The target is the mRNA interferase YafQ from Gammaproteobacteria.

Target sequence: MLELELATQFKRDLKKIVKQGKDRKLIDSIVGQLQREEPLHPKHQDHNLSGNWHGYRECHITPDWLLIYKVIKDECMQLLRLSRTGSHSDLFK

Starting nanobody, numbered sequentially along the chain: EVQLLESGGGEVQPGGSLRLSCAASGFTFSGEIMSWYRQAPGKQREWVSEITNGGDMMYAESVKGRFTISRDNAKNTLYLQMSSLRAEDTAVYYCAKFTHQRNGLNTPHWGQGTLVTVKP

The two are predicted to dock like this:
């Protein structure tokens, strides 16, 4: 099971999303699946990012609610980095 | 081959400052996301900061406001400016580059590390 690493900006992003009335249980469910390394349902459109975010992945909690994350593994480390979450416009201005 | 060489560690008083450097070679530095990790004696290696190739910067909660990550792509060098140092910042600091695999996994490449000691 992957251990969580939370970026400070992710924590801020999450507070904003919850304040906007989004259901935190939805992202908590997806994060749990990612920690267990379970494939996400295709509706979540989990995919590799390119360009400035090469090495990161993106999935859709809902159609306009994104999670940007990174999986890091070697013999000593098994980590799920949560970097950003929010709308496409907020994350990719 | 990928080579990462950290430097700039040393002993410092609480509240002091240090600037760490990581000289990189063996890959296209400007195209890679670069990170700092640290490992205190008897503890697991922990993430400190990361900078994307586009210059976006991220920090662990424990260092935000005190540490600044930066990069100089012309010199293939990653930096960590540390200020307001505390005893809990004592650790070996590692520069990291990740090989991104098609399946979405990232495999770290580490430098040797540079020791930072904040005297009590």
């Amino acid at each position: 099971m992957l251990e969580l690493e939370l970026a400070t900006q992710f924590k801020r992003d999450l507070k904003k999303i919850v304040k906007q009335g989004k259901d935190r249980k939805l992202i908590d469910s997806i994060v749990g699946q990612l920690q267990r390394e379970e494939p996400l349902h295709p509706k979540h459109q989990d995919h590799n990012l390119s360009g400035n975010w090469h090495g990161y992945r993106e999935c859709h909690i809902t159609p306009d609610w994104l999670l940007i994350y990174k999986v890091i593994k070697d013999e000593c480390m098994q980590l799920l980095r949560l970097s950003r979450t929010g709308s496409h416009s907020d994350l990719f201005k | 081959e990928v080579q990462l060489l950290e430097s700039g560690g040393g002993e410092v008083q609480p509240g002091g400052s240090l600037r760490l450097s990581c000289a990189a070679s063996g890959f296209t530095f400007s195209g890679e996301i670069m990170s700092w990790y640290r490992q205190a004696p008897g503890k697991q290696r922990e993430w400190v900061s990361e900078i994307t190739n586009g210059g976006d910067m991220m920090y662990a909660e424990s260092v935000k406001g005190r540490f600044t990550i930066s990069r100089d792509n012309a010199k293939n060098t990653l930096y960590l400016q540390m200020s307001s140092l505390r005893a809990e910042d004592t650790a070996v600091y590692y520069c990291a580059k990740f090989t991104h695999q098609r399946n979405g996994l990232n495999t770290p490449h580490w430098g040797q590390g540079t020791l930072v000691t904040v005297k009590p």

All structures, and all judgments of whether a swap strengthens, weakens or preserves binding, are computed rather than measured.

## Step 1: G104E

The CDR3 swap G104E gives a variant predicted to bind more weakly than the starting design. Binder Gly104 only grazes the target's Asn48, Arg57 and Val71, and with glutamate there the complex cannot be modelled reliably. The loop may need glycine's small size or backbone freedom. The start remains the working design.

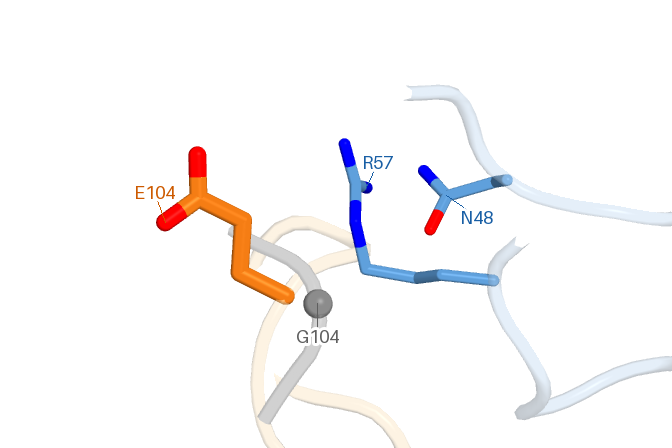
G104E near target Asn48 and Arg57, with the old side chain in gray, the new one in orange and target residues in blue. Only one of the repeated predictions is pictured each time, with dashes for its possible hydrogen bonds; only those that persist from model to model count as bonds in the text.

## Step 2: H100Q

With H100Q, also in CDR3, the nanobody is predicted to bind about as tightly as before, and the swap is not kept. Histidine rests against target His54 and Gly55, whereas glutamine keeps the Gly55 contact and hydrogen-bonds to its backbone and to target Asn48. The backbone of binder Arg102 meanwhile loses its bond to Asn48, so gains and losses may cancel.

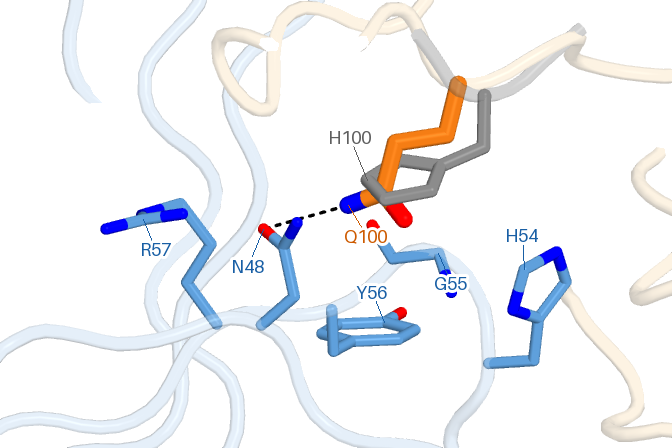
H100Q beside target Asn48, His54 and Gly55.

## Step 3: H100S

H100S leaves predicted binding essentially unchanged. The smaller serine still touches target His54 but no longer reaches Gly55, which suggests that the histidine ring contributes little here. The working design keeps His100.

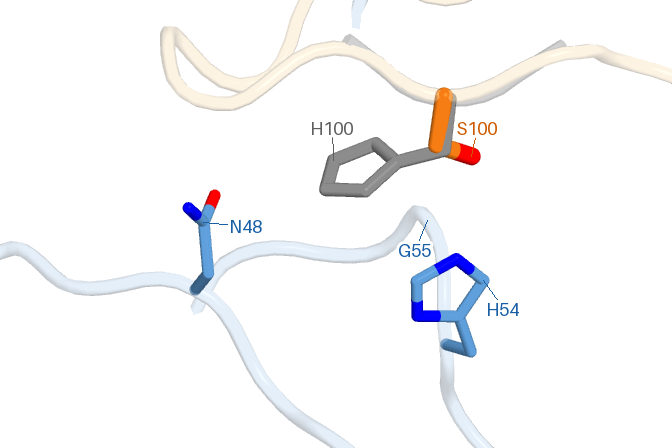
H100S with target Asn48, His54 and Gly55.

## Step 4: E50R

The CDR2 variant E50R is predicted to bind far more weakly and is set aside. Binder Glu50 forms salt bridges with target Lys70 and Arg81, and lies against target Tyr56 while hydrogen-bonding to it. The arginine variant has no dependable placement, plausibly because a long, positive side chain now faces positive partners.

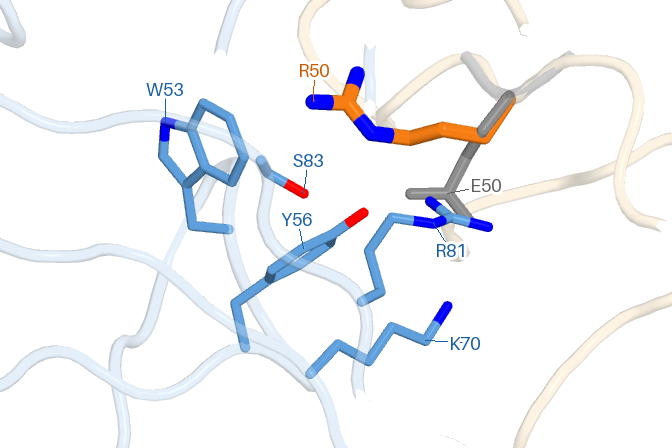
E50R laid onto the working design's pose, near target Tyr56, Lys70 and Arg81.

## Step 5: M58Y

Carrying M58Y in CDR2, the nanobody is predicted to bind more weakly, so methionine stays. Binder Met58 nestles against target Ala7 and Ser83, while the tyrosine variant yields no trustworthy model of the complex. A rigid aromatic ring may be too bulky for a spot that accepts a flexible chain.

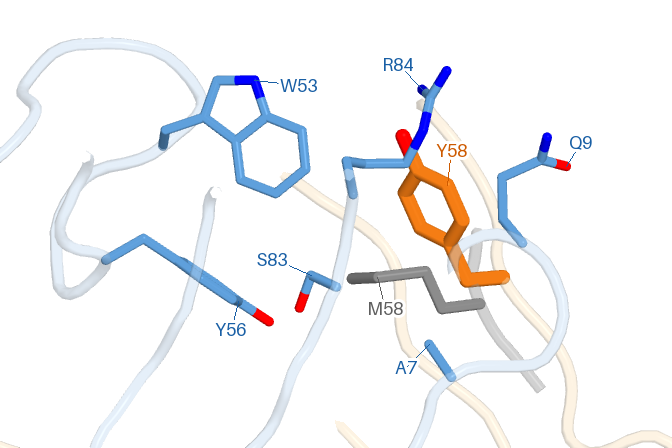
M58Y among target Ala7, Gln9, Trp53 and Ser83.

## Step 6: L105D

The CDR3 variant L105D is predicted to bind more tightly and becomes the working design. Leucine leans on target Val71 and Lys73. Aspartate gives up the Val71 contact but stays against Lys73 and forms a salt bridge with it. That attraction appears to outweigh the cost of bringing a negative charge near target Glu37.

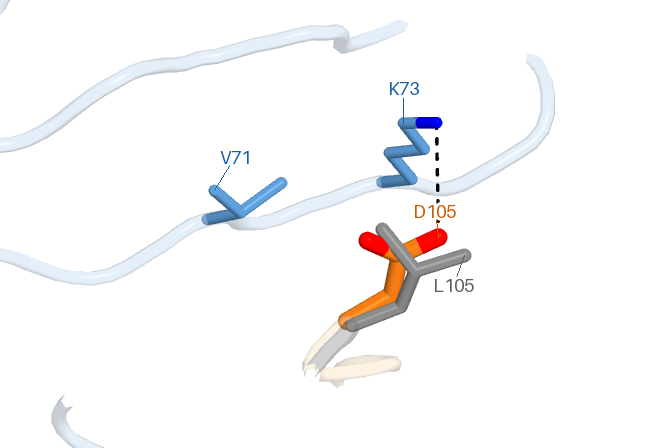
L105D next to target Val71 and Lys73.

## Step 7: P108S

With P108S in CDR3, the design is predicted to bind more weakly, and proline is retained. Binder Pro108 sits against target Asp74, to which serine hydrogen-bonds through side chain and backbone. Some contacts appear elsewhere, but binder Ile33 leaves target Trp53, binder Glu50 stops packing against target Tyr56, and binder Tyr37 trades target Arg81 for Glu5. Proline's rigidity may matter more than the added hydrogen bonds.

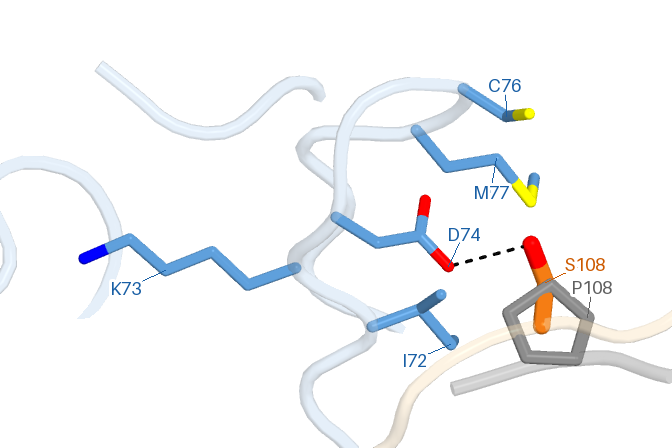
P108S near target Ile72, Asp74 and Met77.

## Step 8: R102H

The CDR3 swap R102H makes no appreciable difference to predicted binding and is not carried forward. In the working design, Arg102 only brushes target Asn48, and histidine finds no lasting contact with the target. The side chain at this position seems peripheral to the interface.

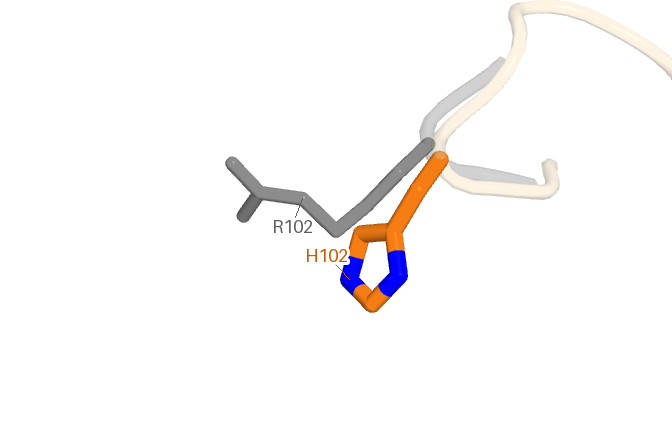
R102H, with no target residue close enough to be drawn.

## Step 9: P108Y

The P108Y variant is predicted to bind far more weakly and is dropped. Where proline fits against target Asp74, tyrosine leaves the nanobody without a reliable bound position. As with serine, the loop probably loses a useful constraint, and the large ring may add crowding.

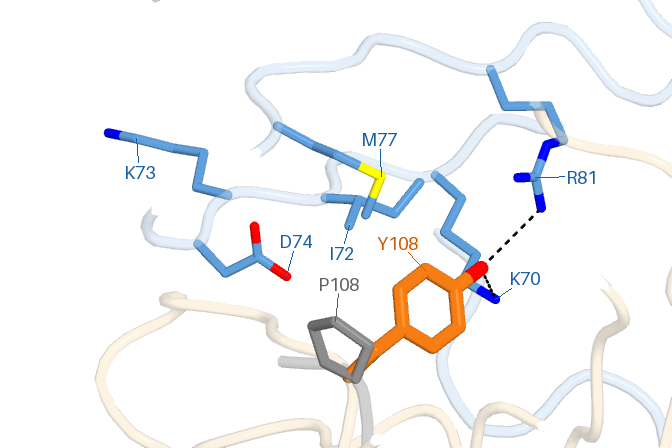
P108Y among target Ile72, Lys73, Asp74 and Met77.

## Step 10: T52L/H100Q

The double variant T52L/H100Q is predicted to bind more tightly, and both swaps enter the working design. In CDR2, leucine lies against target Trp53 as threonine does, but offers the ring a more hydrophobic partner. Binder Gln100 keeps histidine's contact with target Gly55 and adds hydrogen bonds to that residue's backbone and to target Asn48. Binder Tyr37 also gains a hydrogen bond to target Glu5, and binder Asp105 touches target Val71.

H100Q alone is neutral in step 2, but the background there differs and T52L is never tested alone, so the gain belongs to the pair.

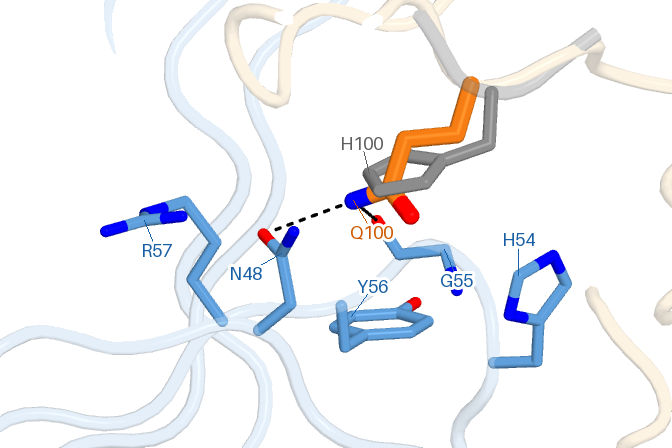
The H100Q swap of the pair, with target Asn48, His54 and Gly55.

## Step 11: E50A

With E50A, the nanobody is predicted to bind far more weakly, so Glu50 stays. Alanine can supply neither the salt bridges to target Lys70 and Arg81 nor the hydrogen bond to target Tyr56, and no convincing complex emerges. Since alanine adds no bulk or repulsion, glutamate's own interactions appear to be needed.

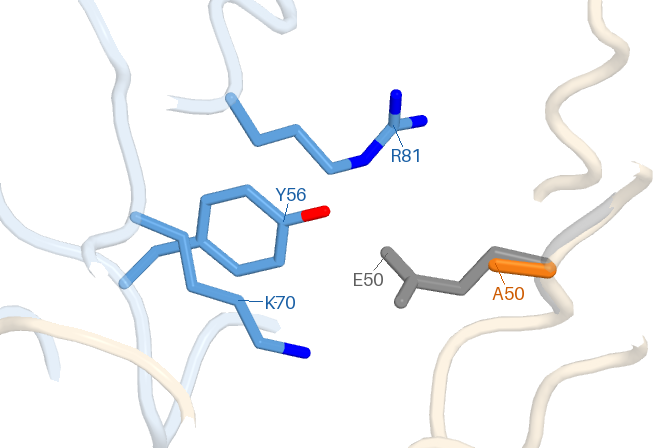
E50A superimposed on the working design's pose, with target Tyr56, Lys70 and Arg81.

## Step 12: F98M

The CDR3 variant F98M is predicted to bind about as well as the working design, which keeps Phe98. Phenylalanine touches target Lys70 and Ile72, and methionine only Ile72. Elsewhere, binder Met58 gains contact with target Tyr56, while binder Tyr37 loses its bond to target Glu5. A hydrophobic side chain against Ile72 may be enough, aromatic or not.

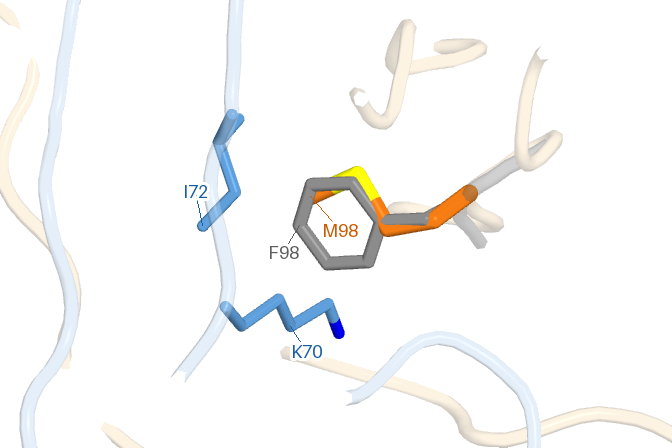
F98M beside target Lys70 and Ile72.

## Step 13: D105L

Restoring leucine through D105L gives a design predicted to bind far more weakly, and aspartate is retained. Leucine still contacts target Val71 and Lys73 and avoids the repulsion from target Glu37, but the Lys73 salt bridge is gone. Elsewhere, CDR2 picks up contacts with target Asn52, while binder Tyr37 and Met58 let go of target Glu5 and Ser83, respectively. Read with step 6, this suggests that charge matters more than hydrophobic contact here.

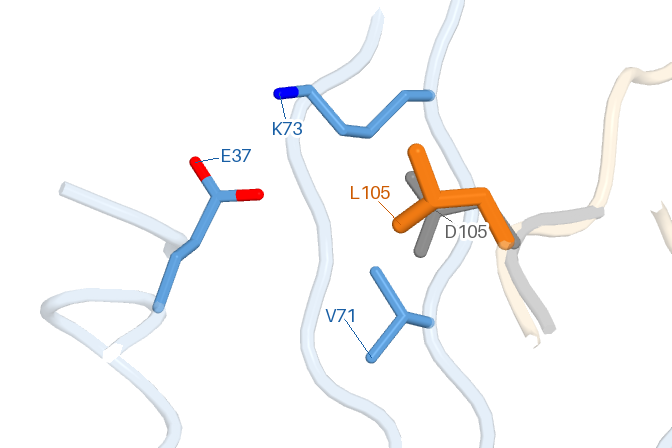
D105L with target Glu37, Val71 and Lys73.

## Step 14: M58D

The M58D variant is predicted to bind far more tightly and becomes the working design. Methionine touches target Ser83, whereas aspartate settles against target Thr8 and hydrogen-bonds to the backbone of Thr8 and Gln9. A compact carboxylate is a good acceptor for backbone amides, which may explain why it suits a site where tyrosine does not.

The gain comes despite other losses at target Thr8: a backbone-to-backbone bond from binder Tyr59, a hydrogen bond from binder Glu61 and contact with binder Lys64.

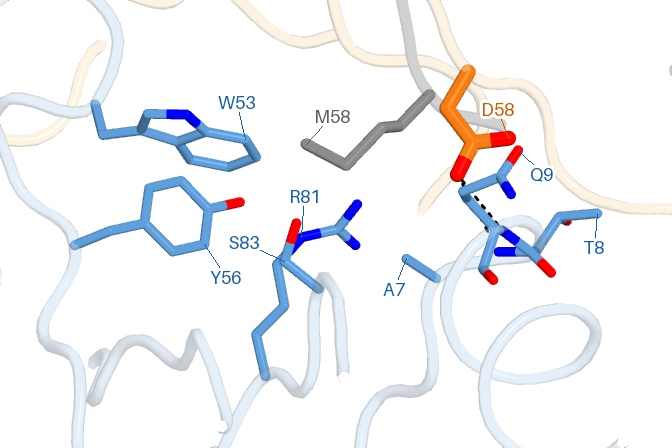
M58D near target Ala7, Thr8, Gln9 and Ser83.

## Step 15: E50R/Q100L

With E50R/Q100L, the design is predicted to bind far more weakly, and neither swap is kept. The variant cannot be placed on the target with confidence. Arginine would put a positive charge where binder Glu50 engages target Arg81 and Tyr56, and leucine's side chain cannot make binder Gln100's hydrogen bonds to target Asn48 and Gly55. E50R alone causes a large predicted loss in step 4, so the effect of Q100L is unresolved.

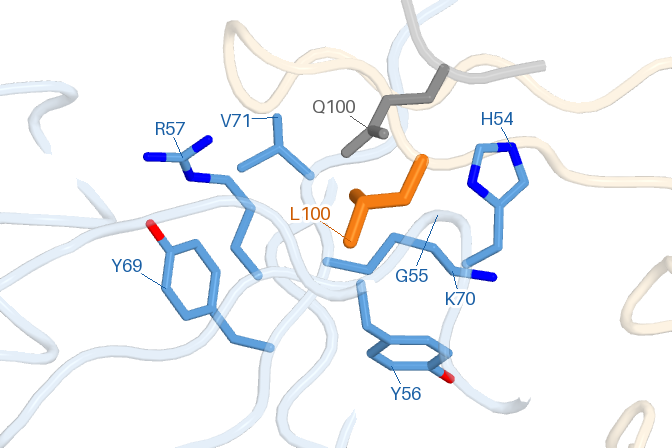
Q100L in the variant laid onto the working design's pose, near target His54, Gly55 and Tyr56.

## Step 16: E50D

The E50D variant is predicted to bind more weakly, so glutamate remains. Aspartate preserves the salt bridge to target Arg81 but loses both the hydrogen bond and the packing with target Tyr56. The loss is milder than with alanine or arginine, suggesting that the charge does part of the job and glutamate's extra reach does the rest.

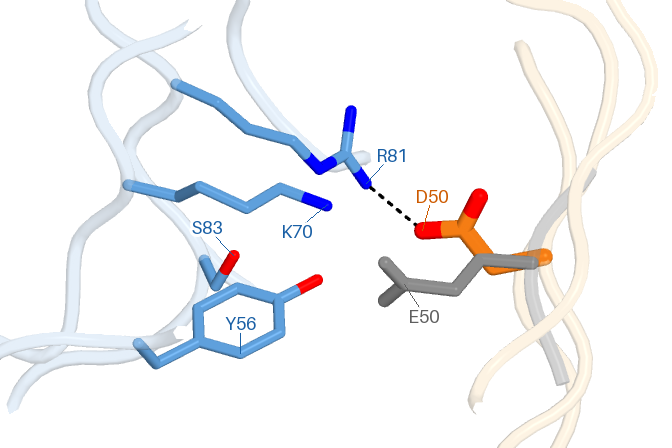
E50D with target Tyr56, Lys70, Arg81 and Ser83.

## Step 17: I33L/P108D

The pair I33L/P108D gives a nanobody predicted to bind far more weakly, and it is set aside. Binder Ile33 in CDR1 rests on target Trp53 and Tyr56, and binder Pro108 on target Ile72 and Asp74. The variant has no reliable model to compare. Losing proline and placing an acid beside Asp74 could both hurt, as could leucine's different branching, but neither swap is tested alone.

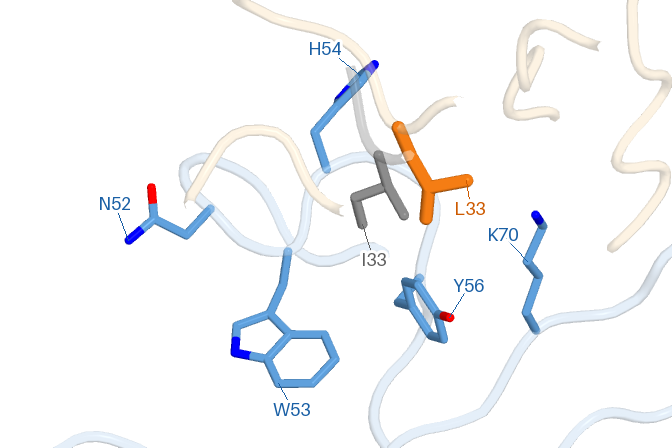
The I33L swap of the pair, near target Asn52, Trp53 and Tyr56.

## What the predictions favor

The best design of the series carries T52L/M58D/H100Q/L105D and is predicted to bind far more tightly than the start, with a confidently modelled interface.

Final sequence: EVQLLESGGGEVQPGGSLRLSCAASGFTFSGEIMSWYRQAPGKQREWVSEILNGGDMDYAESVKGRFTISRDNAKNTLYLQMSSLRAEDTAVYYCAKFTQQRNGDNTPHWGQGTLVTVKP

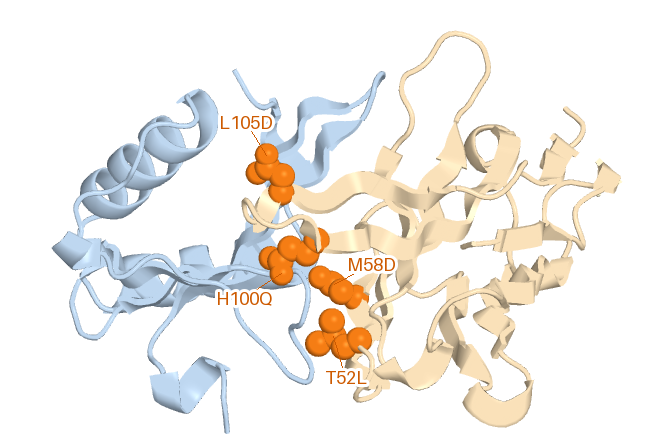
The whole final complex, with the target in pale blue, the binder in pale orange and side chains that differ from the start as orange spheres.

Against YafQ, the predictions favor well-placed acidic side chains at binder positions 50, 58 and 105. Position 50 does best with glutamate, long enough to reach target Tyr56 while pairing with Arg81. Aspartate suits position 58, facing the backbone of target Thr8 and Gln9, and position 105, facing target Lys73.

Around these, the favored design sets binder Ile33 and Leu52 against target Trp53, and phenylalanine at 98 against target Ile72, where methionine does about as well. Binder Gln100 is favored together with Leu52, while single swaps at 100 and 102 change little. In CDR3, Gly104 and Pro108 are best kept, probably for loop shape. Binder Asn106 bonds to the backbone of target Gly55, Val71 and Lys73, and framework residues Tyr37, Trp47 and Trp110 extend the interface, though none of these binder positions is varied.

The predictions argue against shortening, neutralizing or reversing the charge of binder Glu50, and against tyrosine at 58, glutamate at 104, leucine at 105 or replacing Pro108. They also show that added hydrogen bonds alone do not ensure tighter predicted binding.